The starting design is a 126-residue nanobody against a deazaflavin-dependent oxidoreductase of the nitroreductase family, from Actinomycetes. It sits mainly on CDR3, which runs alongside a target strand and reaches over a neighbouring helix, with some help from CDR2.

Target sequence: MRVEHQGCYAIVASLGGAPTHPAWYYNVQAHPHVELQDGPISRDMIAREVEGAEKAMWWQRAVAAWPDYDEYQKNTDRIIPVFVLEPVAT

Starting nanobody: QVQLVESGGGLVQAGGSLRLSCAVSGRTFSIFDMGWFRQAPGKEREFVAGILWFGGSTYVADSAKGRFTISRDNAKNSVYLQMDSLKPEDTALYYCAALAAFPILSLRREGYYDYWGQGTQVTVSS

Structure prediction before any mutation:
Amino acid sequence: MRVEHQGCYAIVASLGGAPTHPAWYYNVQAHPHVELQDGPISRDMIAREVEGAEKAMWWQRAVAAWPDYDEYQKNTDRIIPVFVLEPVAT
Amino acid sequence: QVQLVESGGGLVQAGGSLRLSCAVSGRTFSIFDMGWFRQAPGKEREFVAGILWFGGSTYVADSAKGRFTISRDNAKNSVYLQMDSLKPEDTALYYCAALAAFPILSLRREGYYDYWGQGTQVTVSS
């Protein structure tokens, strides 16, 4: 399962609605150059945390792929973060 | 809330085989990507193998490729590492780890995993 739009990907720090962010959230925040691994596909990407209207747009795409994300957000007081993975510029 | 318990370690001669097990308990254990890591004395912990929750794709470190196979049994809430053609350099403490599913990030990064077992010792003698 992936949340993809025009070569960019969203990753959602839901941890199933747990009250704390997953460990990878903090790691990606500190080290935004990541390796995307989507089955056999491996690509270098840069993570950028999104907020506001941009986050809302990516959240809608994420829920279309995995509707349970809305339930996860309802089950916690924390605001579930979203990163967008963008291709490394060449 | 999520607990991981490894078993199946032991002493084995070079060329032998072992099968490690990782029992997973907790409310959402079936939605984790899983990894095996190992740490030899005086060395940093390193990735051995990983398995995705969705689709079941597997990834094996180059040092173990062709010798180790990771699998999962969701009915038993368990993940396995079959280790064949063991070498003395495979001697290490082997850890099972769990990562929240769907982030499409590399399973090789130990810092991405939320839950870790206590480890099971594997010793390969010459």
């Amino acid at each position: 399962m992936r949340v993809e739009h025009q070569g960019c990907y969203a990753i959602v720090a839901s941890l199933g609605g747990a009250p704390t962010h997953p460990a990878w959230y903090y790691n990606v925040q500190a080290h935004p150059h990541v390796e995307l691994q989507d089955g056999p596909i491996s690509r270098d990407m840069i993570a950028r945390e999104v907020e506001g209207a941009e986050k809302a747009m990516w959240w809608q795409r994420a829920v279309a792929a995995w509707p349970d994300y809305d339930e996860y957000q309802k089950n916690t007081d924390r605001i579930i973060p979203v990163f967008v993975l963008e291709p490394v510029a060449t | 809330q999520v607990q991981l318990v490894e078993s199946g370690g032991g002493l084995v001669q070079a060329g032998g085989s072992l099968r490690l097990s990782c029992a997973v308990s907790g409310r959402t254990f079936s939605i984790f990507d899983m990894g095996w890591f190992r740490q030899a004395p005086g060395k940093e912990r390193e990735f051995v193998a990983g398995i995705l929750w969705f689709g079941g794709s597997t990834y094996v470190a180059d040092s173990a490729k062709g010798r180790f196979t990771i699998s999962r049994d969701n009915a038993k809430n368990s993940v396995y590492l079959q280790m064949d053609s063991l070498k003395p350099e495979d001697t290490a403490l082997y850890y099972c780890a769990a990562l929240a599913a769907f982030p499409i990030l590399s399973l090789r990064r130990e810092g991405y995993y939320d839950y870790w077992g206590q480890g099971t010792q594997v010793t390969v003698s010459s």

Numbering is sequential along each chain, not an antibody scheme. All structures and outcomes here are computed predictions, not lab measurements. Every change is to the binder and is made on the running best, initially this design.

The first variant changes Y to E at position 112, a CDR3 residue resting on target W24 and N27. So here's the deal: it is predicted to bind far worse. No reliable pose emerges, plausibly because a carboxylate is a poor partner for the tryptophan ring.

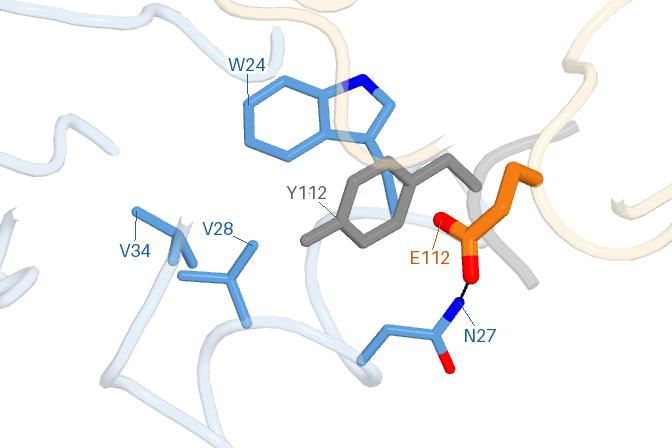
Y to E at 112 near target W24, N27, V28 and V34, with the old side chain gray, the new one orange and the target blue. In every panel, a dashed line is a polar contact in that particular model; the text follows the consensus of the predictions, so the two can differ.

Next is L to F at position 99, where the CDR3 leucine also touches target W24. Relative to the running best, this greatly weakens the predicted association. The complex becomes uncertain, and the larger, stiffer ring may simply not fit.

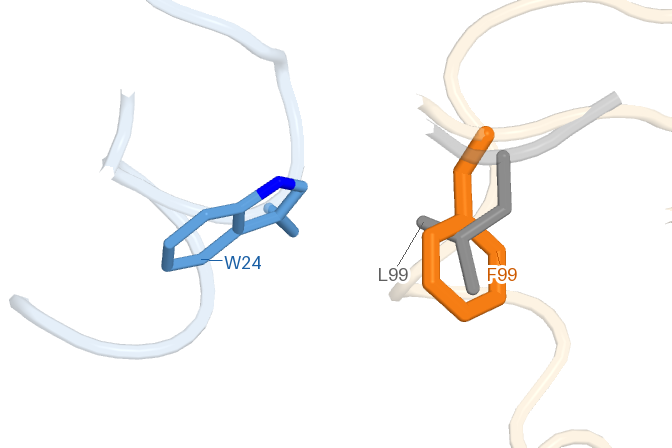
L to F at 99 beside target W24.

I to M at position 104 comes with S to N at 106, both in CDR3. Binder I104 packs against target Y9, I11 and L36 and pairs backbones with Q37, while binder S106 lies against target E35 and pairs with its backbone. The computed call on binding is unfavorable. The backbone bonds survive, N106 adds a hydrogen bond to target E35, and binder Y115 reaches target L15, but M104 loses the hydrophobic packing. That loss could matter, though either change may be responsible.

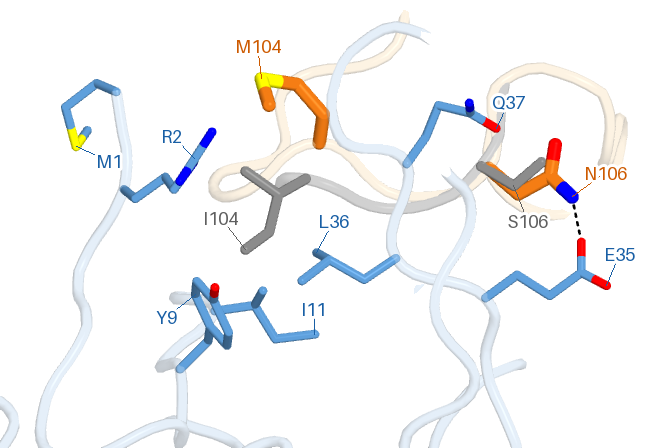
I to M at 104 and S to N at 106, with target Y9, I11, E35, L36 and Q37.

Now take Y to Q at position 59 with Y to L at 112. In CDR2, Y59 lies on target Q37 and G39 and hydrogen-bonds to the G39 backbone, while binder Y112 covers target W24 and N27. The model estimates diminished binding. Q59 keeps only Q37, and L112 keeps both partners. Binder L105 leaves target W24, and new hydrogen bonds from binder R109 to target N27 and H31 apparently don't make up for the losses.

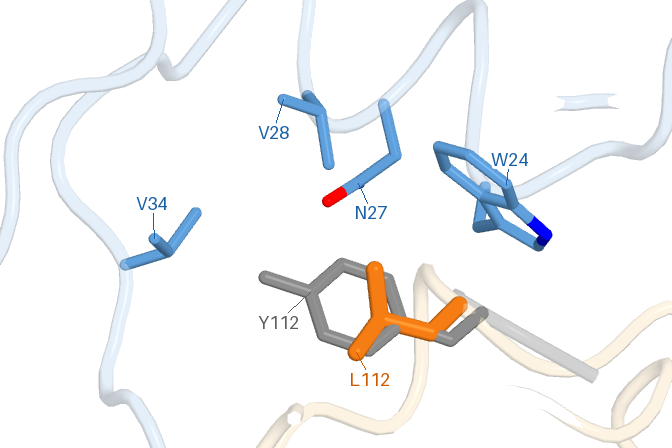
Y to L at 112 near target W24, N27, V28 and V34.

S to T at position 106 alters the residue paired with target E35. This variant is predicted to bind more strongly and becomes the running best. The contacts with E35 are the same, so they don't explain it, but beta-branched threonine favors an extended backbone and may steady the strand pairing.

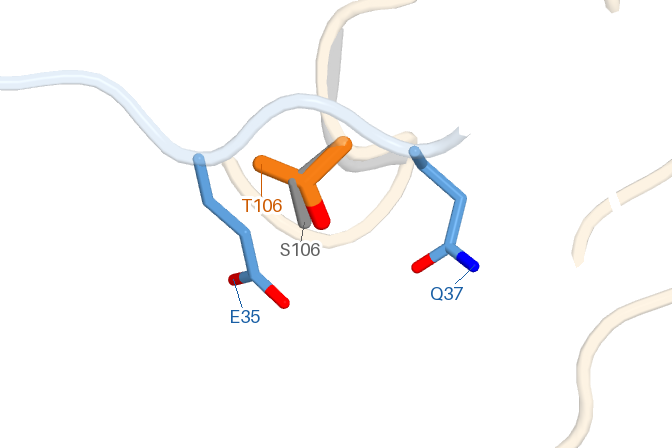
S to T at 106 beside target E35 and Q37.

With T106 in place, the next changes are A to L at position 100 and Y to M at 112. The CDR3 alanine touches target L15, and the tyrosine now covers target V28 as well as W24 and N27. Against the running best, this likely loses on binding by a wide margin. There is no dependable pose, and crowding at 100 or loss of the ring at 112 could each be the cause.

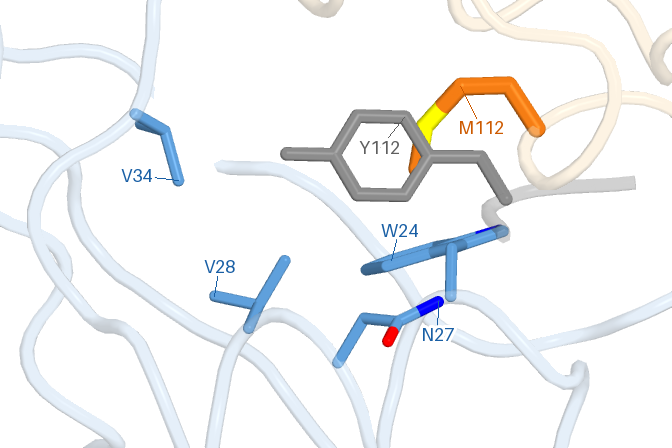
Y to M at 112 near target W24, N27, V28 and V34.

Another variant combines G to N at position 111 with Y to L at 112. The glycine backbone hydrogen-bonds to target N27, next to the tyrosine's patch. Here the prediction is much worse binding. The model can't place it confidently. Leucine at 112 held a pose earlier, in a different background, so losing glycine's backbone freedom may add to the damage.

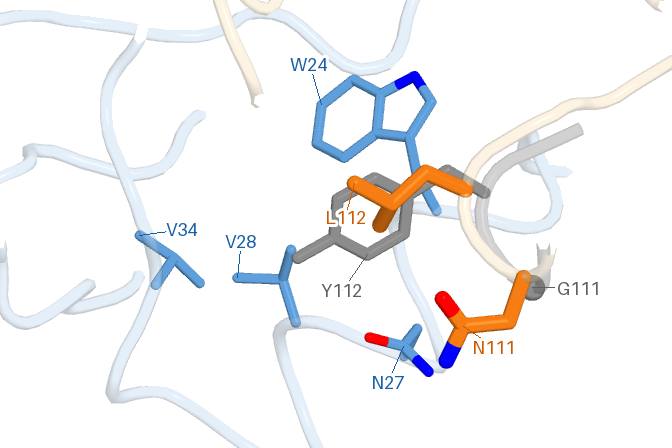
G to N at 111 and Y to L at 112, with target W24, N27, V28 and V34.

F to V at position 32 changes a CDR1 residue with no consistent target contact. The modelled association is much weaker. Valine makes no consistent contact either, but the packing shifts: binder I104 loses target I11 and binder Y112 loses target V28, while binder L99, P103 and Y115 gain target W24, I11 and L15 respectively. The phenylalanine may support CDR3 from behind.

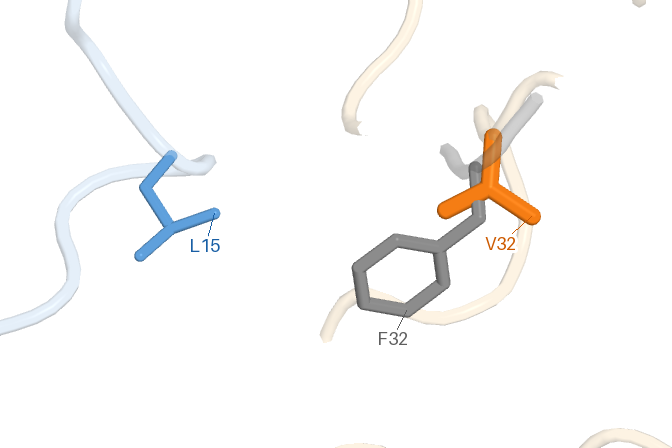
F to V at 32, with target L15.

Y to K at position 112 replaces the ring lying on target W24, N27 and V28. The computed call is strongly unfavorable. No convincing pose forms, as with glutamate, suggesting that this patch suits neither charge.

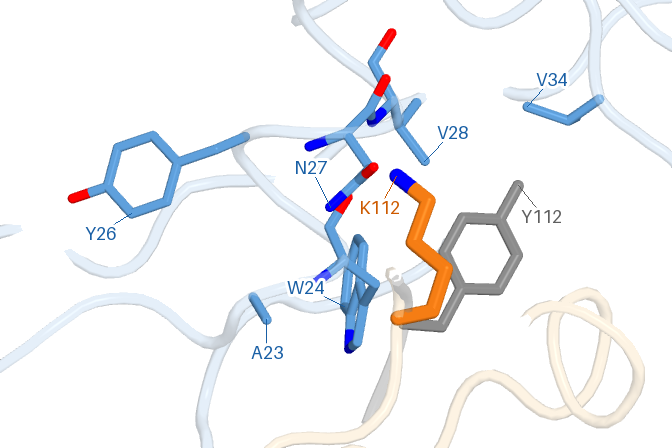
Y to K at 112, laid onto the earlier design's pose, with target A23, W24, Y26, N27, V28 and V34.

L to K at position 105 changes the CDR3 leucine nestled among target I11, W24 and V34. The model estimates sharply diminished binding. It finds no trustworthy pose, probably because burying a charge among nonpolar side chains is costly.

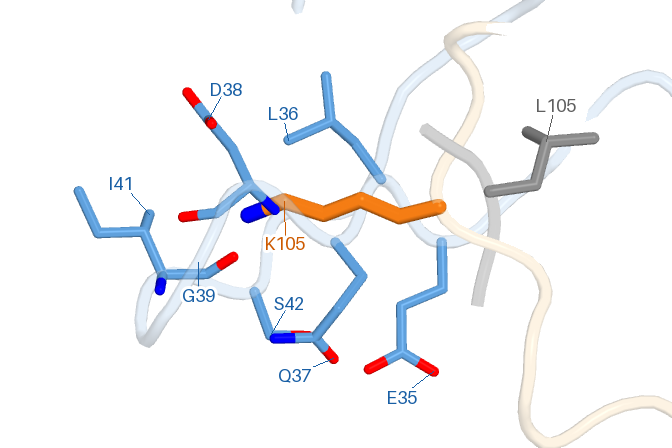
L to K at 105, laid onto the earlier design's pose, with target E35, L36, Q37, D38 and G39.

Then comes D to Y at position 114. This CDR3 aspartate touches target L15 and P22 and hydrogen-bonds to the A23 backbone. The variant is predicted to bind far less strongly. Its placement is uncertain, and a bulky ring probably can't reproduce that short polar link at the start of the helix.

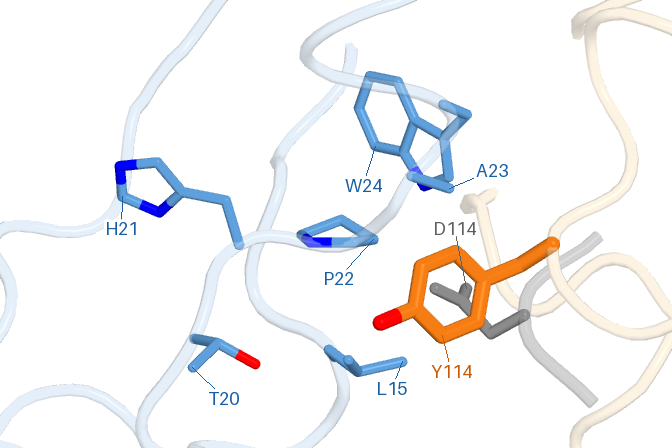
D to Y at 114 near target L15, H21, P22, A23 and W24.

L to R at position 52, in CDR2, comes with R to K at 109, in CDR3. Neither old residue has a lasting target contact. The pair likely wins on binding, and both are carried forward. R52 hydrogen-bonds to the target Q37 backbone, K109 to target N27, and the binder L107 backbone to target Q37. These polar links seem to outweigh binder R27 losing target G16 and binder I104 losing target I11, though the credit can't be divided.

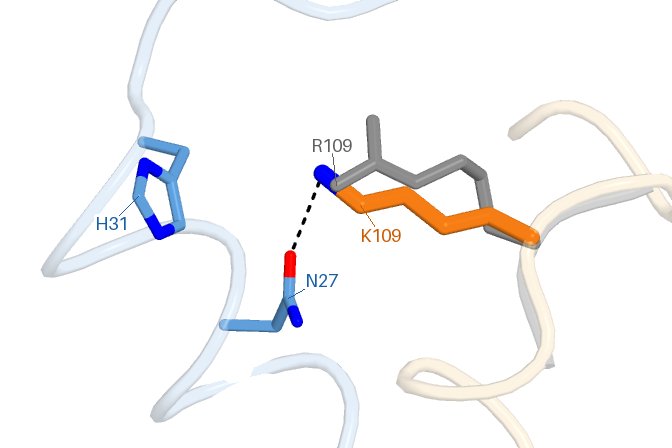
R to K at 109 beside target N27 and H31.

F to L at position 102 swaps the CDR3 ring that rests on target M1 and W66. This one is predicted to bind about the same, so F102 stays. Leucine keeps both contacts and adds target Y69, suggesting that hydrophobic bulk is enough here.

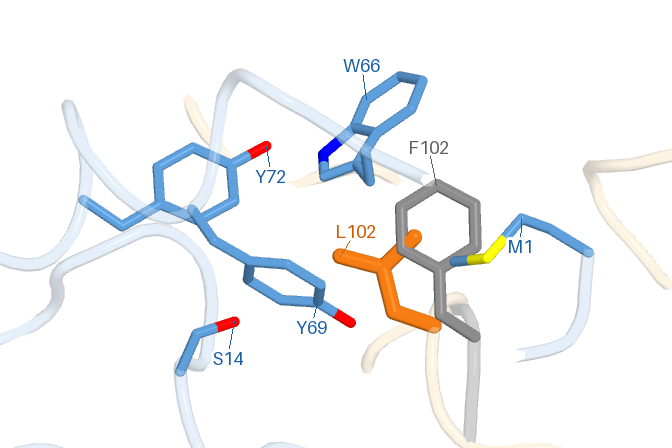
F to L at 102 near target M1, W66, Y69 and Y72.

R to Y at position 52 replaces the arginine bonded to the target Q37 backbone. Relative to the running best, the predicted association weakens. Tyrosine only packs against Q37, binder L107 loses its bond there, and binder Y59 leaves target G39. Binder R108 gains a salt bridge to target E35, but the hydrogen bonds around Q37 appear to matter more.

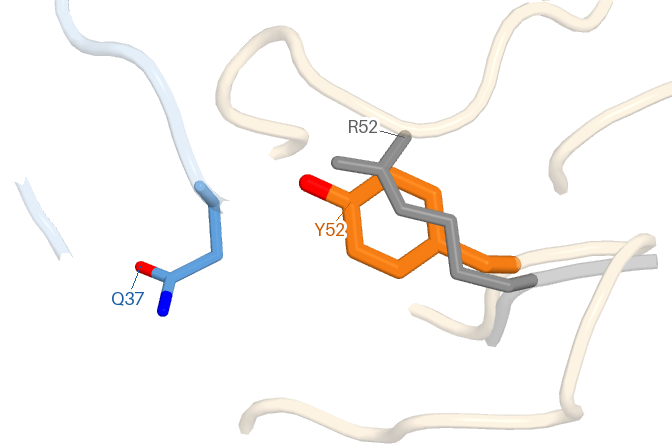
R to Y at 52 beside target Q37.

Y to F at position 59 removes the hydroxyl from the residue that covers target Q37 and G39 and bonds to the G39 backbone. The computed call is neutral, and Y59 stays. The ring keeps its packing without the bond, while binder T106 bonds to target Q37 and binder R108 pairs with target E35. Either the hydroxyl matters little or those gains offset it.

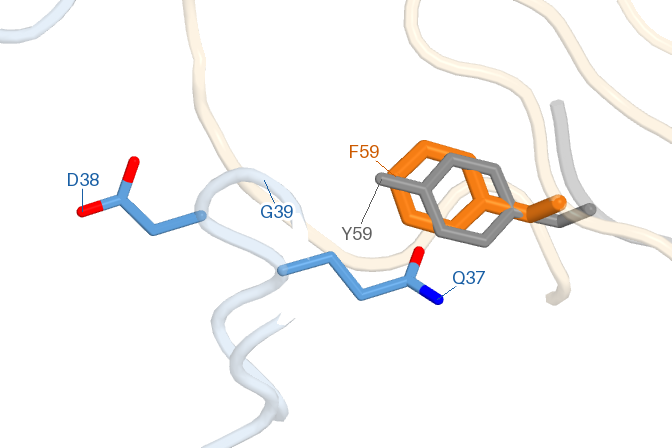
Y to F at 59 near target Q37, D38 and G39.

F to V at position 54 is combined with P to T at 103. The CDR2 phenylalanine grazes target M1, and the CDR3 proline packs against target I11 and W24. The model estimates essentially unchanged binding, and neither is kept. V54 still brushes M1 and T103 retains W24, so the lost I11 contact may be dispensable.

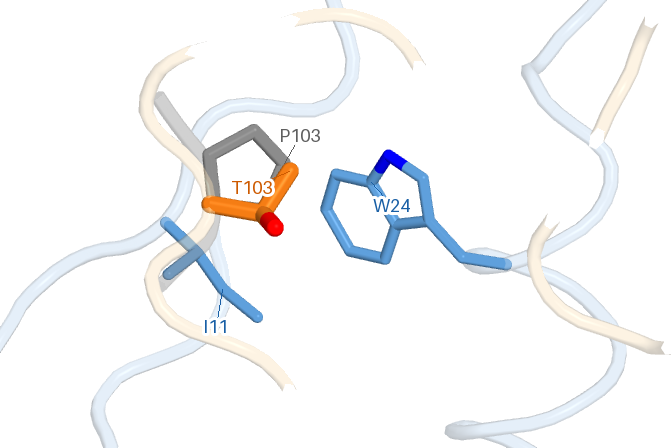
P to T at 103 beside target I11 and W24.

A to G at position 100 comes with L to M at 107. The alanine touches target L15, and the CDR3 leucine's backbone bonds to target Q37. The variant is predicted to bind more strongly and becomes the running best. G100 only skims L15, M107 keeps the backbone bond, and binder W53 now packs against target W66. The loops may settle more closely, but neither change is tested alone.

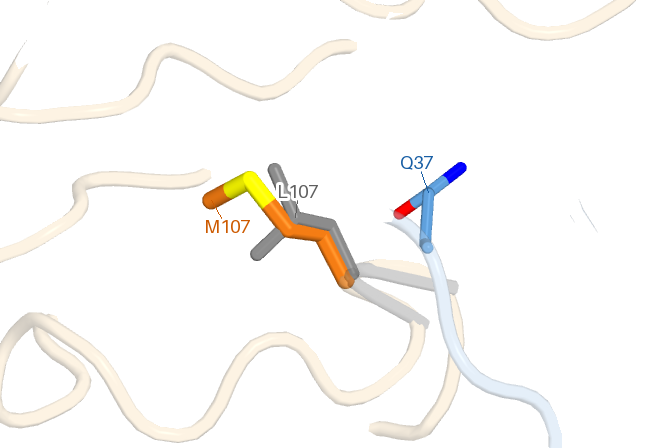
L to M at 107 beside target Q37.

T to N at position 106 revisits the residue paired with target E35. Against the running best, it likely loses on binding. Asparagine keeps the pairing and adds a hydrogen bond to E35, so the contacts don't explain the drop. Its lower preference for strands might, which would also fit the earlier results with threonine and asparagine.

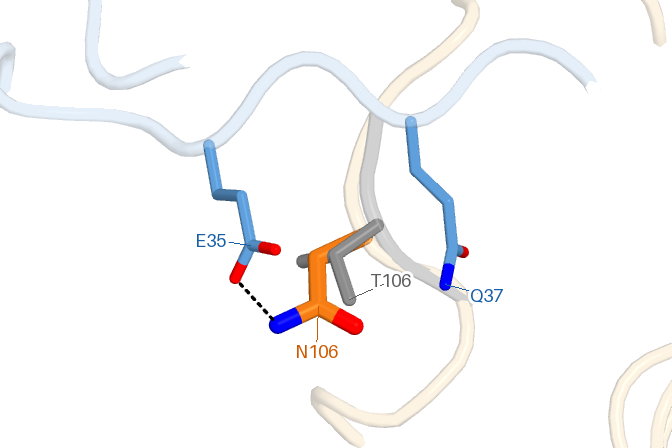
T to N at 106 beside target E35 and Q37.

The overall best carries L to R at 52, A to G at 100, S to T at 106, L to M at 107 and R to K at 109. It has a confidently modelled interface and is predicted to bind far better than the start.

Final nanobody: QVQLVESGGGLVQAGGSLRLSCAVSGRTFSIFDMGWFRQAPGKEREFVAGIRWFGGSTYVADSAKGRFTISRDNAKNSVYLQMDSLKPEDTALYYCAALGAFPILTMRKEGYYDYWGQGTQVTVSS

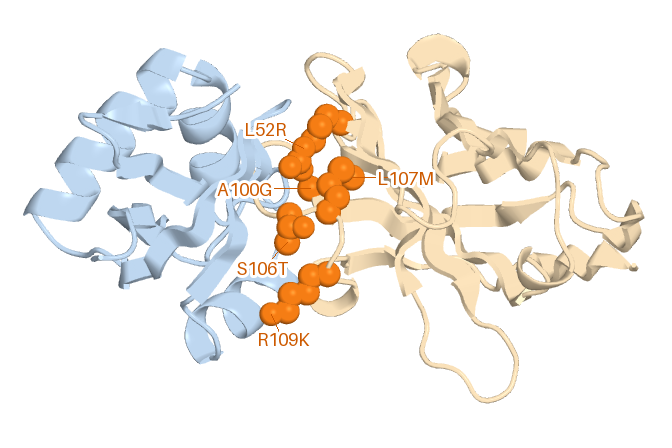
The final complex, with the target pale blue, the binder pale orange and the side chains that differ from the start as orange spheres.

For this target, the predictions favor a CDR3 that pairs backbones with target E35 and Q37, with threonine at binder 106. Beside it they favor hydrophobic side chains: binder I104 on target Y9 and L36, and binder L105 among target I11, W24 and V34. On the helix, they prefer binder Y112 over target W24, N27 and V28, and binder D114 at the target A23 backbone. Binder R52 and K109, introduced together, supply polar links to target Q37 and N27. There is some latitude at binder 59 (Y or F) and 102 (F or L), and position 100 does well small, though it is never changed alone.

The predictions argue against charge at binder 112, lysine at 105, aromatic bulk at 99 or 114, tyrosine at 52 and asparagine at 106. They also favor keeping binder F32, even though it has no consistent contact with the target.